The target is the Ni,Fe-hydrogenase maturation factor from Halobacteria.

Target sequence: MTGCDAVIALGNPFRMDDGVGPMLLDRLGDRELPDVELVDLGDPGFRLIHVLGDYSSVVIVDAVDFGAEPGTFEVFDPADTGTTPAERSSHRTDVFELLEVADAVEGPTTVRVFGVQPESVDFGDELTDEVAAALPPATDALVEAIEGL

Starting minibinder sequence: RRRHRRFRNFTPEEERELREAIVALLRRVLGIPREMVDRALDGGNLQDIAYVLEKLAEYPETAPEAERILDMM

Folding the sequences together gives this model.
Amino acid sequence: MTGCDAVIALGNPFRMDDGVGPMLLDRLGDRELPDVELVDLGDPGFRLIHVLGDYSSVVIVDAVDFGAEPGTFEVFDPADTGTTPAERSSHRTDVFELLEVADAVEGPTTVRVFGVQPESVDFGDELTDEVAAALPPATDALVEAIEGL
Amino acid sequence: RRRHRRFRNFTPEEERELREAIVALLRRVLGIPREMVDRALDGGNLQDIAYVLEKLAEYPETAPEAERILDMM
């Protein structure tokens, strides 16, 4: 049994690299992850806070602008603000802002954010080449994050 | 699910009053911008807002206002 109850993907698959979360979630469907629920929430707003209450530990997968080269991926602990992301797409609510609200209402859920640095979030239904090339190693790292939680 | 709320029908005036009360409380206590509340209400996500209000009702300093808003719903 992993320590992770659910993997929650955020992002809009019609906004190029903002679809990386849903894409990684689809790739997880081919992996052996017993007792891990795969949840695609898109752009949930308050719904994320509500959904988190259903789980003890989750990994959120999203495009995160943390100033790295496109396709770079990292695991963020929302409680650790040492490497706070600089900027995000303006078309969606910032997941870290939502997690601050969840923490303020005293949710018991342990959360990690697996973020992939996007290159473009313009209209489009395909990932950029750099982010697409990162999917295989990102999927492996995501599985490790799920299993390590 | 922790809680399932049934919500009554609102007149346009009641909806406006509810919206402003939710915005005022959530902005003051949690720093939530009006746009986030507006998107949730316009999208029909009242259950998710009620969840947050119920959590705020667990704290003495926010319970009276949170409970008043929940009673409007």
């Amino acid at each position: 049994m992993t320590g992770c109850d659910a993997v929650i993907a955020l992002g809009n698959p019609f906004r190029m690299d903002d679809g990386v979360g849903p894409m990684l979630l689809d790739r997880l469907g081919d992996r052996e992850l017993p007792d891990v629920e795969l949840v695609d929430l898109g752009d949930p707003g308050f719904r994320l806070i509500h959904v988190l209450g259903d789980y003890s530990s989750v990994v959120i997968v999203d495009a995160v602008d943390f100033g790295a080269e496109p396709g770079t991926f990292e695991v963020f602990d929302p409680a650790d603000t040492g490497t706070t992301p600089a900027e995000r797409s303006s078309h969606r609510t910032d997941v870290f802002e939502l997690l601050e609200v969840a923490d303020a209402v005293e949710g018991p859920t342990t959360v990690r954010v697996f973020g992939v640095q996007p290159e473009s979030v313009d209209f489009g239904d395909e990932l950029t080449d750099e982010v697409a090339a990162a999917l295989p190693p990102a999927t492996d790292a995501l599985v490790e994050a799920i299993e390590g939680l | 699910r922790r809680r399932h709320r049934r919500f009554r029908n609102f007149t346009p005036e009641e909806e406006r009053e509810l919206r402003e009360a939710i915005v005022a409380l959530l902005r003051r206590v949690l720093g939530i911008p009006r746009e986030m509340v507006d998107r949730a209400l316009d999208g029909g996500n009242l259950q998710d807002i009620a969840y947050v209000l119920e959590k705020l009702a667990e704290y003495p300093e926010t319970a009276p206002e949170a409970e008043r808003i929940l009673d409007m719903m």

Every structure and every effect on binding described here comes from computation, not experiment.

## Round 1: D48->H

The swap D48->H, in the binder's third helix, scores below the starting design. It trades a negative charge for a mostly neutral ring, but the model cannot place either design on the target with confidence, so contacts offer no explanation. The starting design remains the incumbent, the best so far and the basis for the next swap.

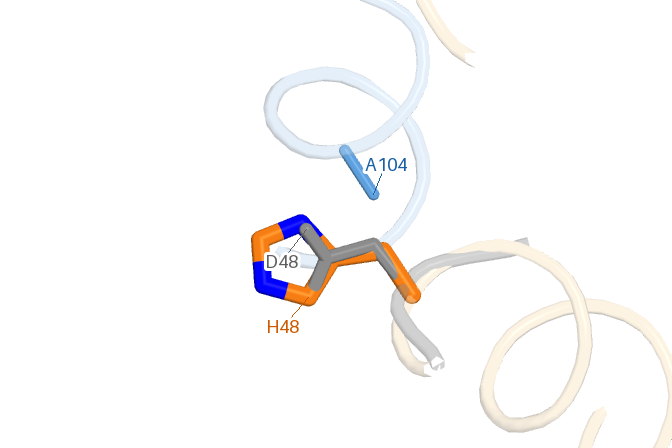
D48->H near target A104, with the old binder laid onto the new pose, the old side chain in gray, the new one in orange and target residues in blue. These views use one predicted model apiece and draw its polar contacts as dashes; the description keeps to bonds found in a majority of the models.

## Round 2: D48->A, V52->I and L70->I

Combining D48->A and V52->I in helix 3 with L70->I in helix 4 makes the design less likely to bind, by the model. One swap removes a charge and two reshape hydrophobic side chains. The pose is still uncertain, and no single swap can be blamed. None is kept.

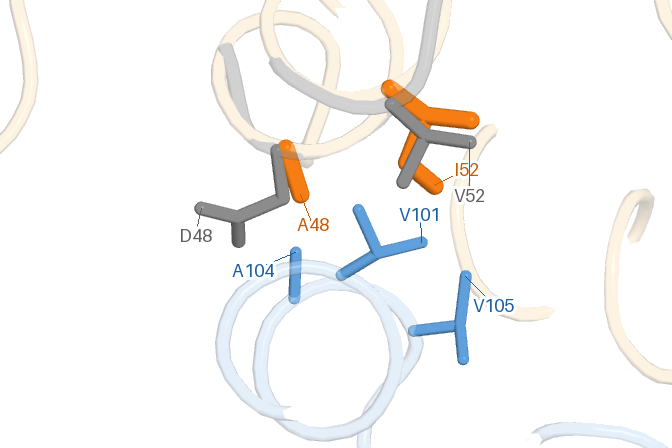
V52->I and D48->A with target V101, A104 and V105, the old binder overlaid on the new pose.

## Round 3: V52->H

V52->H scores below the incumbent and is dropped. A small hydrophobic side chain in helix 3 becomes a larger, polar ring, but without a dependable pose its surroundings are unknown.

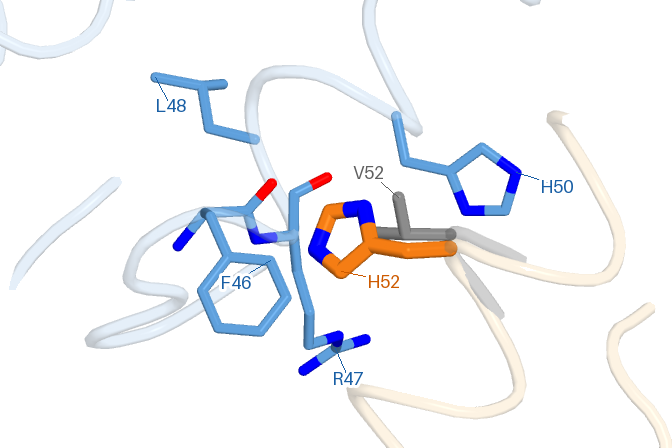
V52->H with target F46, R47, L48 and H50, the old binder overlaid on the new pose.

## Round 4: V52->A

Shrinking the same residue with V52->A also scores below the incumbent. Alanine generally suits a helix, though it offers less hydrophobic surface than valine. The placement is again too uncertain to interpret, and V52 stays.

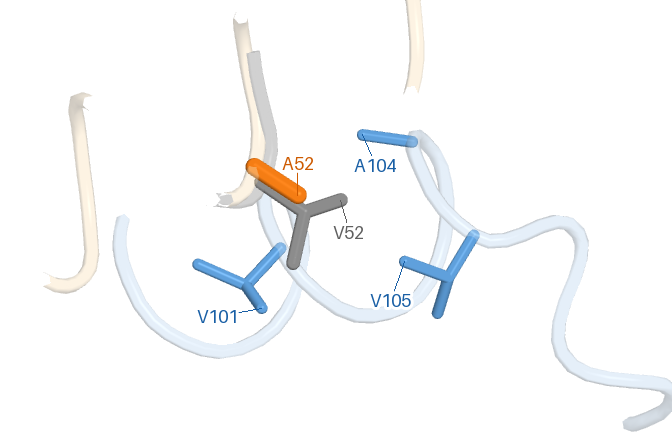
V52->A with target V101, A104 and V105, the old binder overlaid on the new pose.

## Round 5: D48->W

With D48->W, the model finds the design less likely to bind. Tryptophan offers a broad surface for burial, yet no reliable pose emerges to show what it meets. The starting design is still the incumbent.

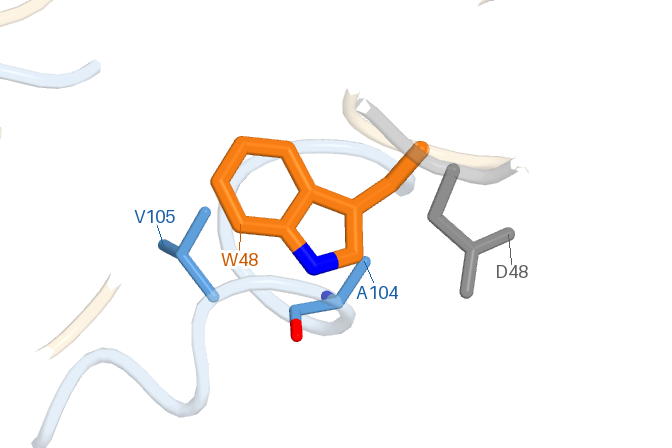
D48->W with target A104 and V105, the old binder overlaid on the new pose.

## Round 6: Y59->K

Y59->K, in a binder loop, scores far above the incumbent. Where the tyrosine design has no settled placement, K59 has defined partners: it hydrogen-bonds to the backbone of target A104, lies against V105 and E106, and forms a salt bridge with E106. A flexible, positive side chain plausibly suits this acidic end of a target helix, although losing the tyrosine may matter too. K59 is carried forward.

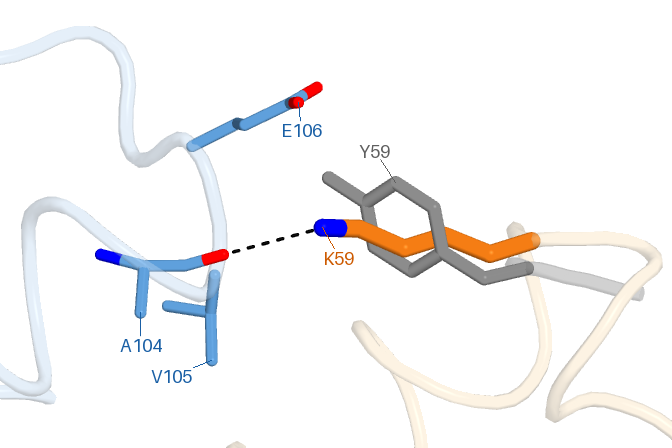
Y59->K with target A104, V105 and E106.

## Round 7: Y51->Q

Y51->Q, in helix 3, leaves the design far less likely to bind, by the model. In the incumbent, Y51 rests against target I49 and H50; with glutamine, the binder loses its well-defined pose. A flexible amide probably cannot replace the ring's flat packing surface. Y51 stays.

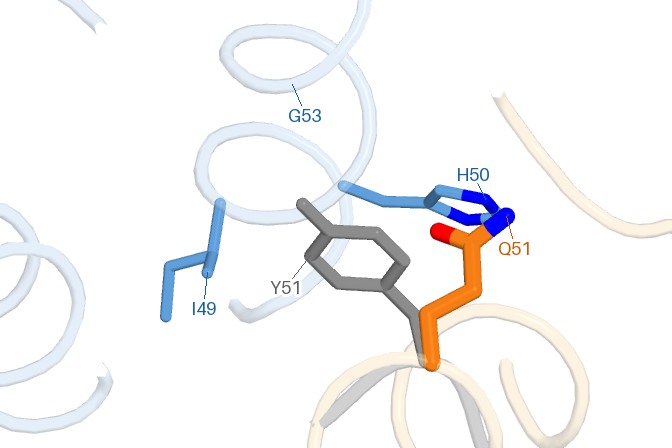
Y51->Q with target I49, H50 and G53, the variant overlaid on the incumbent's pose.

## Round 8: R2->Y, Y51->A and L56->Q

Together, R2->Y, Y51->A and L56->Q score far below the incumbent. Before the swaps, binder loop residue R2 forms a salt bridge with target D54 while sitting near the like charge of R47. In helix 3, Y51 covers target I49 and H50, and L56 grazes target V105. The variant cannot be placed reliably and is discarded. Round 7 makes the missing Y51 ring a likely contributor, but the three effects are not separated.

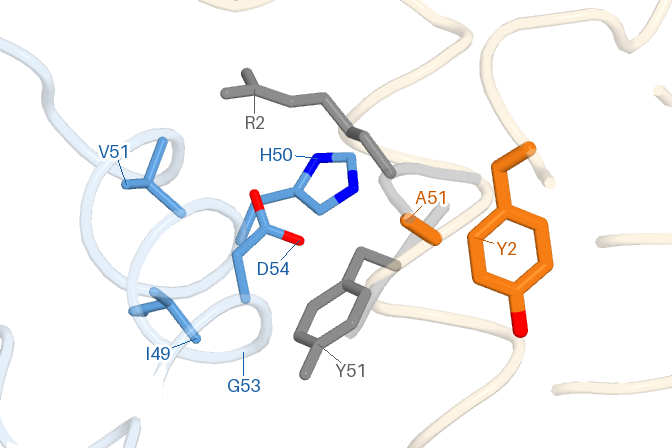
Y51->A and R2->Y with target I49, H50, V51, G53 and D54, the variant overlaid on the incumbent's pose.

## Round 9: R2->S, R39->G and Y51->H

The model rates a design with R2->S, R39->G and Y51->H less likely to bind. The binder gives up R2's salt bridge to target D54 and, in helix 2, R39's hydrogen bond to target T93; neither replacement holds a lasting contact. Binder H51 still meets target H50 but not I49. A smaller ring may do part of tyrosine's job, though any of these losses could contribute. The incumbent stands.

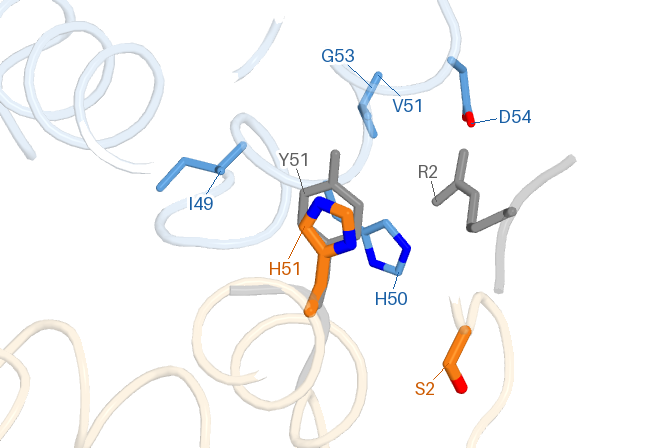
Y51->H and R2->S with target I49, H50, V51, G53 and D54.

## Round 10: N45->Q

N45->Q, in helix 3, scores above the incumbent. N45 only brushes target R47, whereas Q45 lies against it and hydrogen-bonds to the backbone of target P44 and F46. Both side chains end in an amide, so the gain probably comes from reach: one more methylene brings that group to the target loop. Q45 is kept.

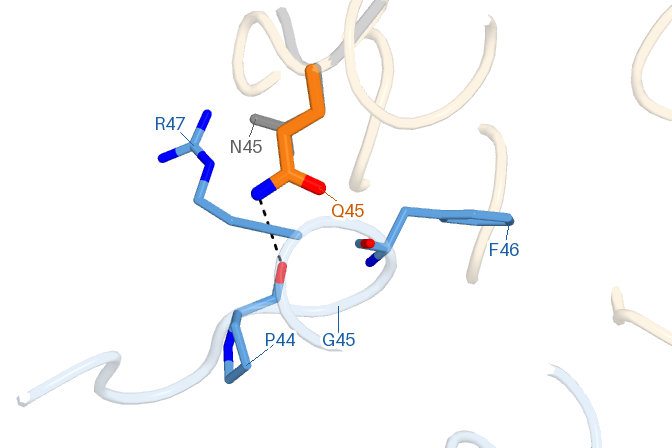
N45->Q with target P44, G45, F46 and R47.

## Round 11: L30->F, I32->M and D48->Y

L30->F, I32->M and D48->Y together make the design more likely to bind, by the model. In helix 1, F30 contacts target V101 and A104, where leucine meets V105. In the following loop, M32 keeps isoleucine's contact with target F46 but not with V101. Y48 lies against target F46, R47 and H50 as aspartate does, but gives up the salt bridge to R47 and the hydrogen bond to H50.

Elsewhere, binder M36 gains contact with target E97, R39 a salt bridge with target D94, and Y51 a hydrogen bond to target E106. Binder Y51 and V52 lose contact with target I49 and F46, respectively. Broader packing may outweigh the lost polar bonds, but this round cannot credit any one swap. All three are carried forward.

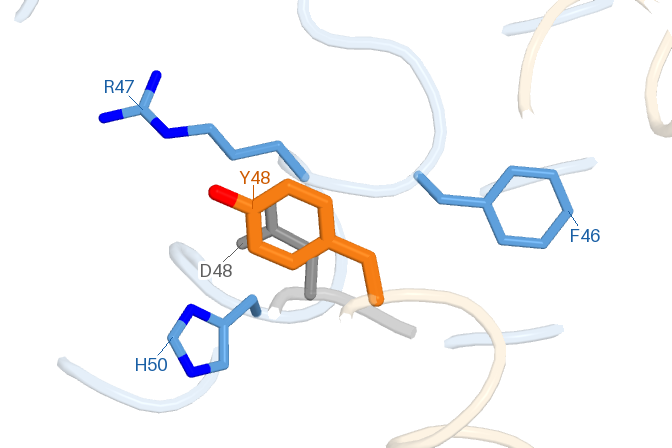
D48->Y with target F46, R47 and H50.

## Round 12: Y48->D

The single reversal Y48->D scores below the incumbent. Aspartate still touches target F46 and R47 but lacks tyrosine's contact with H50, and its earlier salt bridge to R47 does not return. Binder R39 also loses its bridge to target D94. This isolates a benefit of Y48 in the present design, plausibly because its ring spans all three target residues. Since histidine and tryptophan do not help the starting design, a ring alone is no guarantee. Y48 stays.

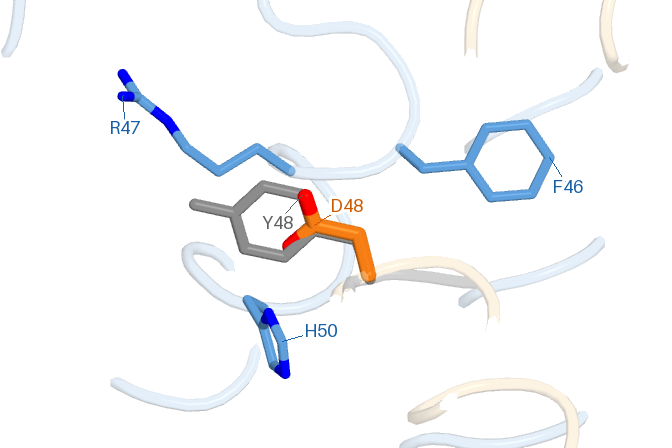
Y48->D with target F46, R47 and H50.

## Round 13: R2->S, F30->V and K59->L

R2->S, F30->V and K59->L together score about level with the incumbent. Binder R2 by now has no persistent partner, and S2 only skims target H50. V30 meets target E100 and V101 instead of V101 and A104. L59 exchanges lysine's hydrogen bond to the backbone of target A104 for packing against V105 and E106.

Binder L56 also gains contact with target V105, while Y48 parts from target H50 and Y51 from target E106. Gains and losses may cancel, so no individual swap is shown to be neutral. The incumbent is retained.

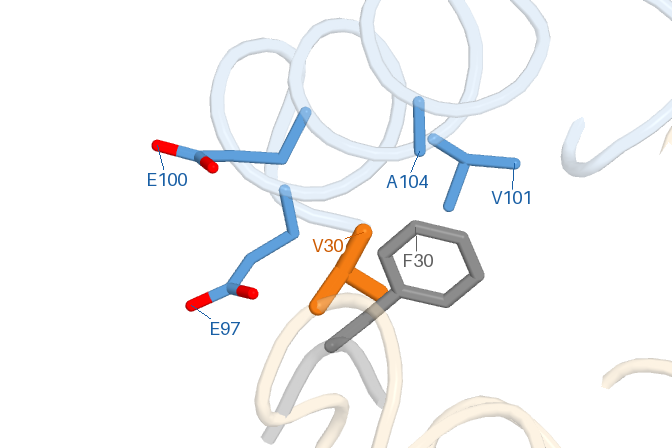
F30->V with target E97, E100, V101 and A104.

## Round 14: F30->L

After F30->L, the design is less likely to bind, by the model. Leucine touches target V105 in place of V101 and A104. Binder M32 and Y51 pick up target V101 and I49, respectively, but L26 loses target F46, and R39 trades its salt bridge with target D94 for a hydrogen bond to T93. Phenylalanine seems to seat this side of the binder better than leucine does, and it stays.

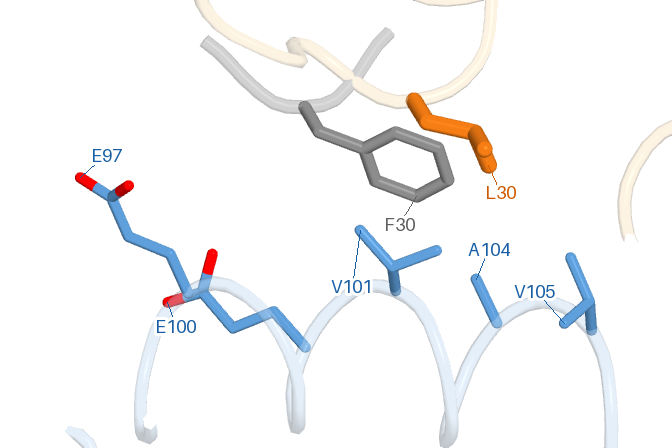
F30->L with target E97, E100, V101, A104 and V105.

## Round 15: I49->H

I49->H, in the binder's helix 3, scores far below the incumbent. Isoleucine sits against target F46, which histidine hardly reaches. Binder M32 also loses F46, and Q45 loses its hydrogen bonds to the target backbone. New contacts from binder L41 and V52 to target F46, and from L56 to target V105, do not compensate. A polar ring probably disturbs the hydrophobic fit around F46. The swap is rejected.

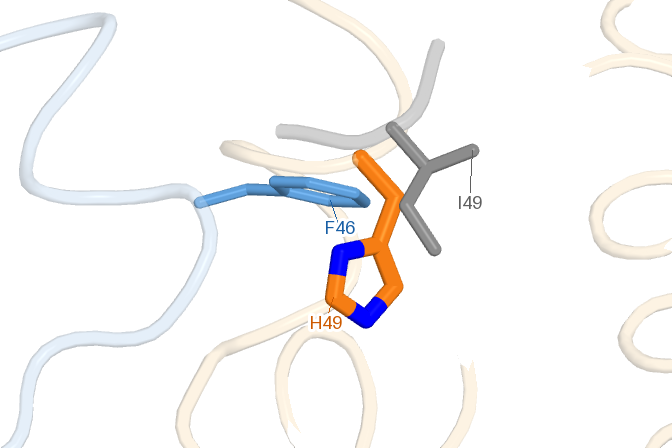
Binder I49->H with target F46.

## Round 16: A40->M

A40->M, in helix 2, gives a design the model finds less likely to bind. Alanine already touches target F46; methionine touches both G45 and F46, and binder V52 regains F46 as well. These added contacts do not explain the decline, though the longer side chain may crowd the target loop. A40 stays.

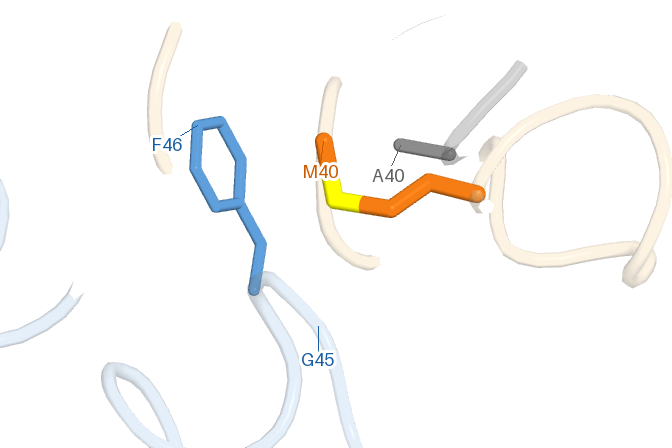
A40->M with target G45 and F46.

## The best design and what the target favors

The design from round 11 is the best overall. It carries L30->F, I32->M, N45->Q, D48->Y and Y59->K, scores far above the start, and has a confidently predicted interface.

Final sequence: RRRHRRFRNFTPEEERELREAIVALLRRVFGMPREMVDRALDGGQLQYIAYVLEKLAEKPETAPEAERILDMM

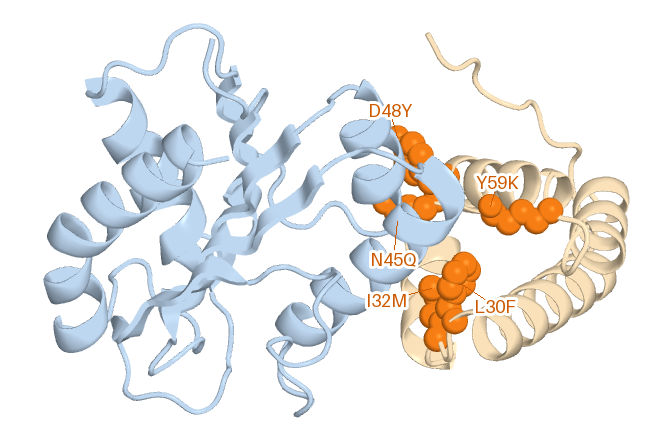
The whole final complex, with the target in pale blue, the binder in pale orange and side chains that differ from the start as orange spheres.

The predictions favor a hydrophobic enclosure for target F46, built from binder L26, M32, A40, Y48 and I49. Within it, they prefer small alanine to methionine at 40, nonpolar isoleucine to histidine at 49, and tyrosine to aspartate at 48, where the ring also covers target R47 and H50. Beside it, glutamine at 45 supplies an amide long enough to reach the target backbone.

Along the target's helices, the model favors tyrosine at binder position 51, against target H50 and E106, and phenylalanine over leucine at 30, against target V101 and A104. Binder V52 adds hydrophobic contact with target I49 and V101, M36 lies along target D94, E97 and L98, and K55 rests on target V105. Positively charged R39 pairs with target D94. At binder position 59, lysine reaches the backbone of target A104 and is strongly preferred to tyrosine, although leucine there and valine at 30 are tolerated together alongside R2->S.

The predictions argue against removing the tyrosine ring at binder position 51, placing a polar ring at 49, or adding bulk at 40. Extra contacts alone do not ensure better predicted binding; the favored side chains fit their own sites while preserving their neighbors' interactions.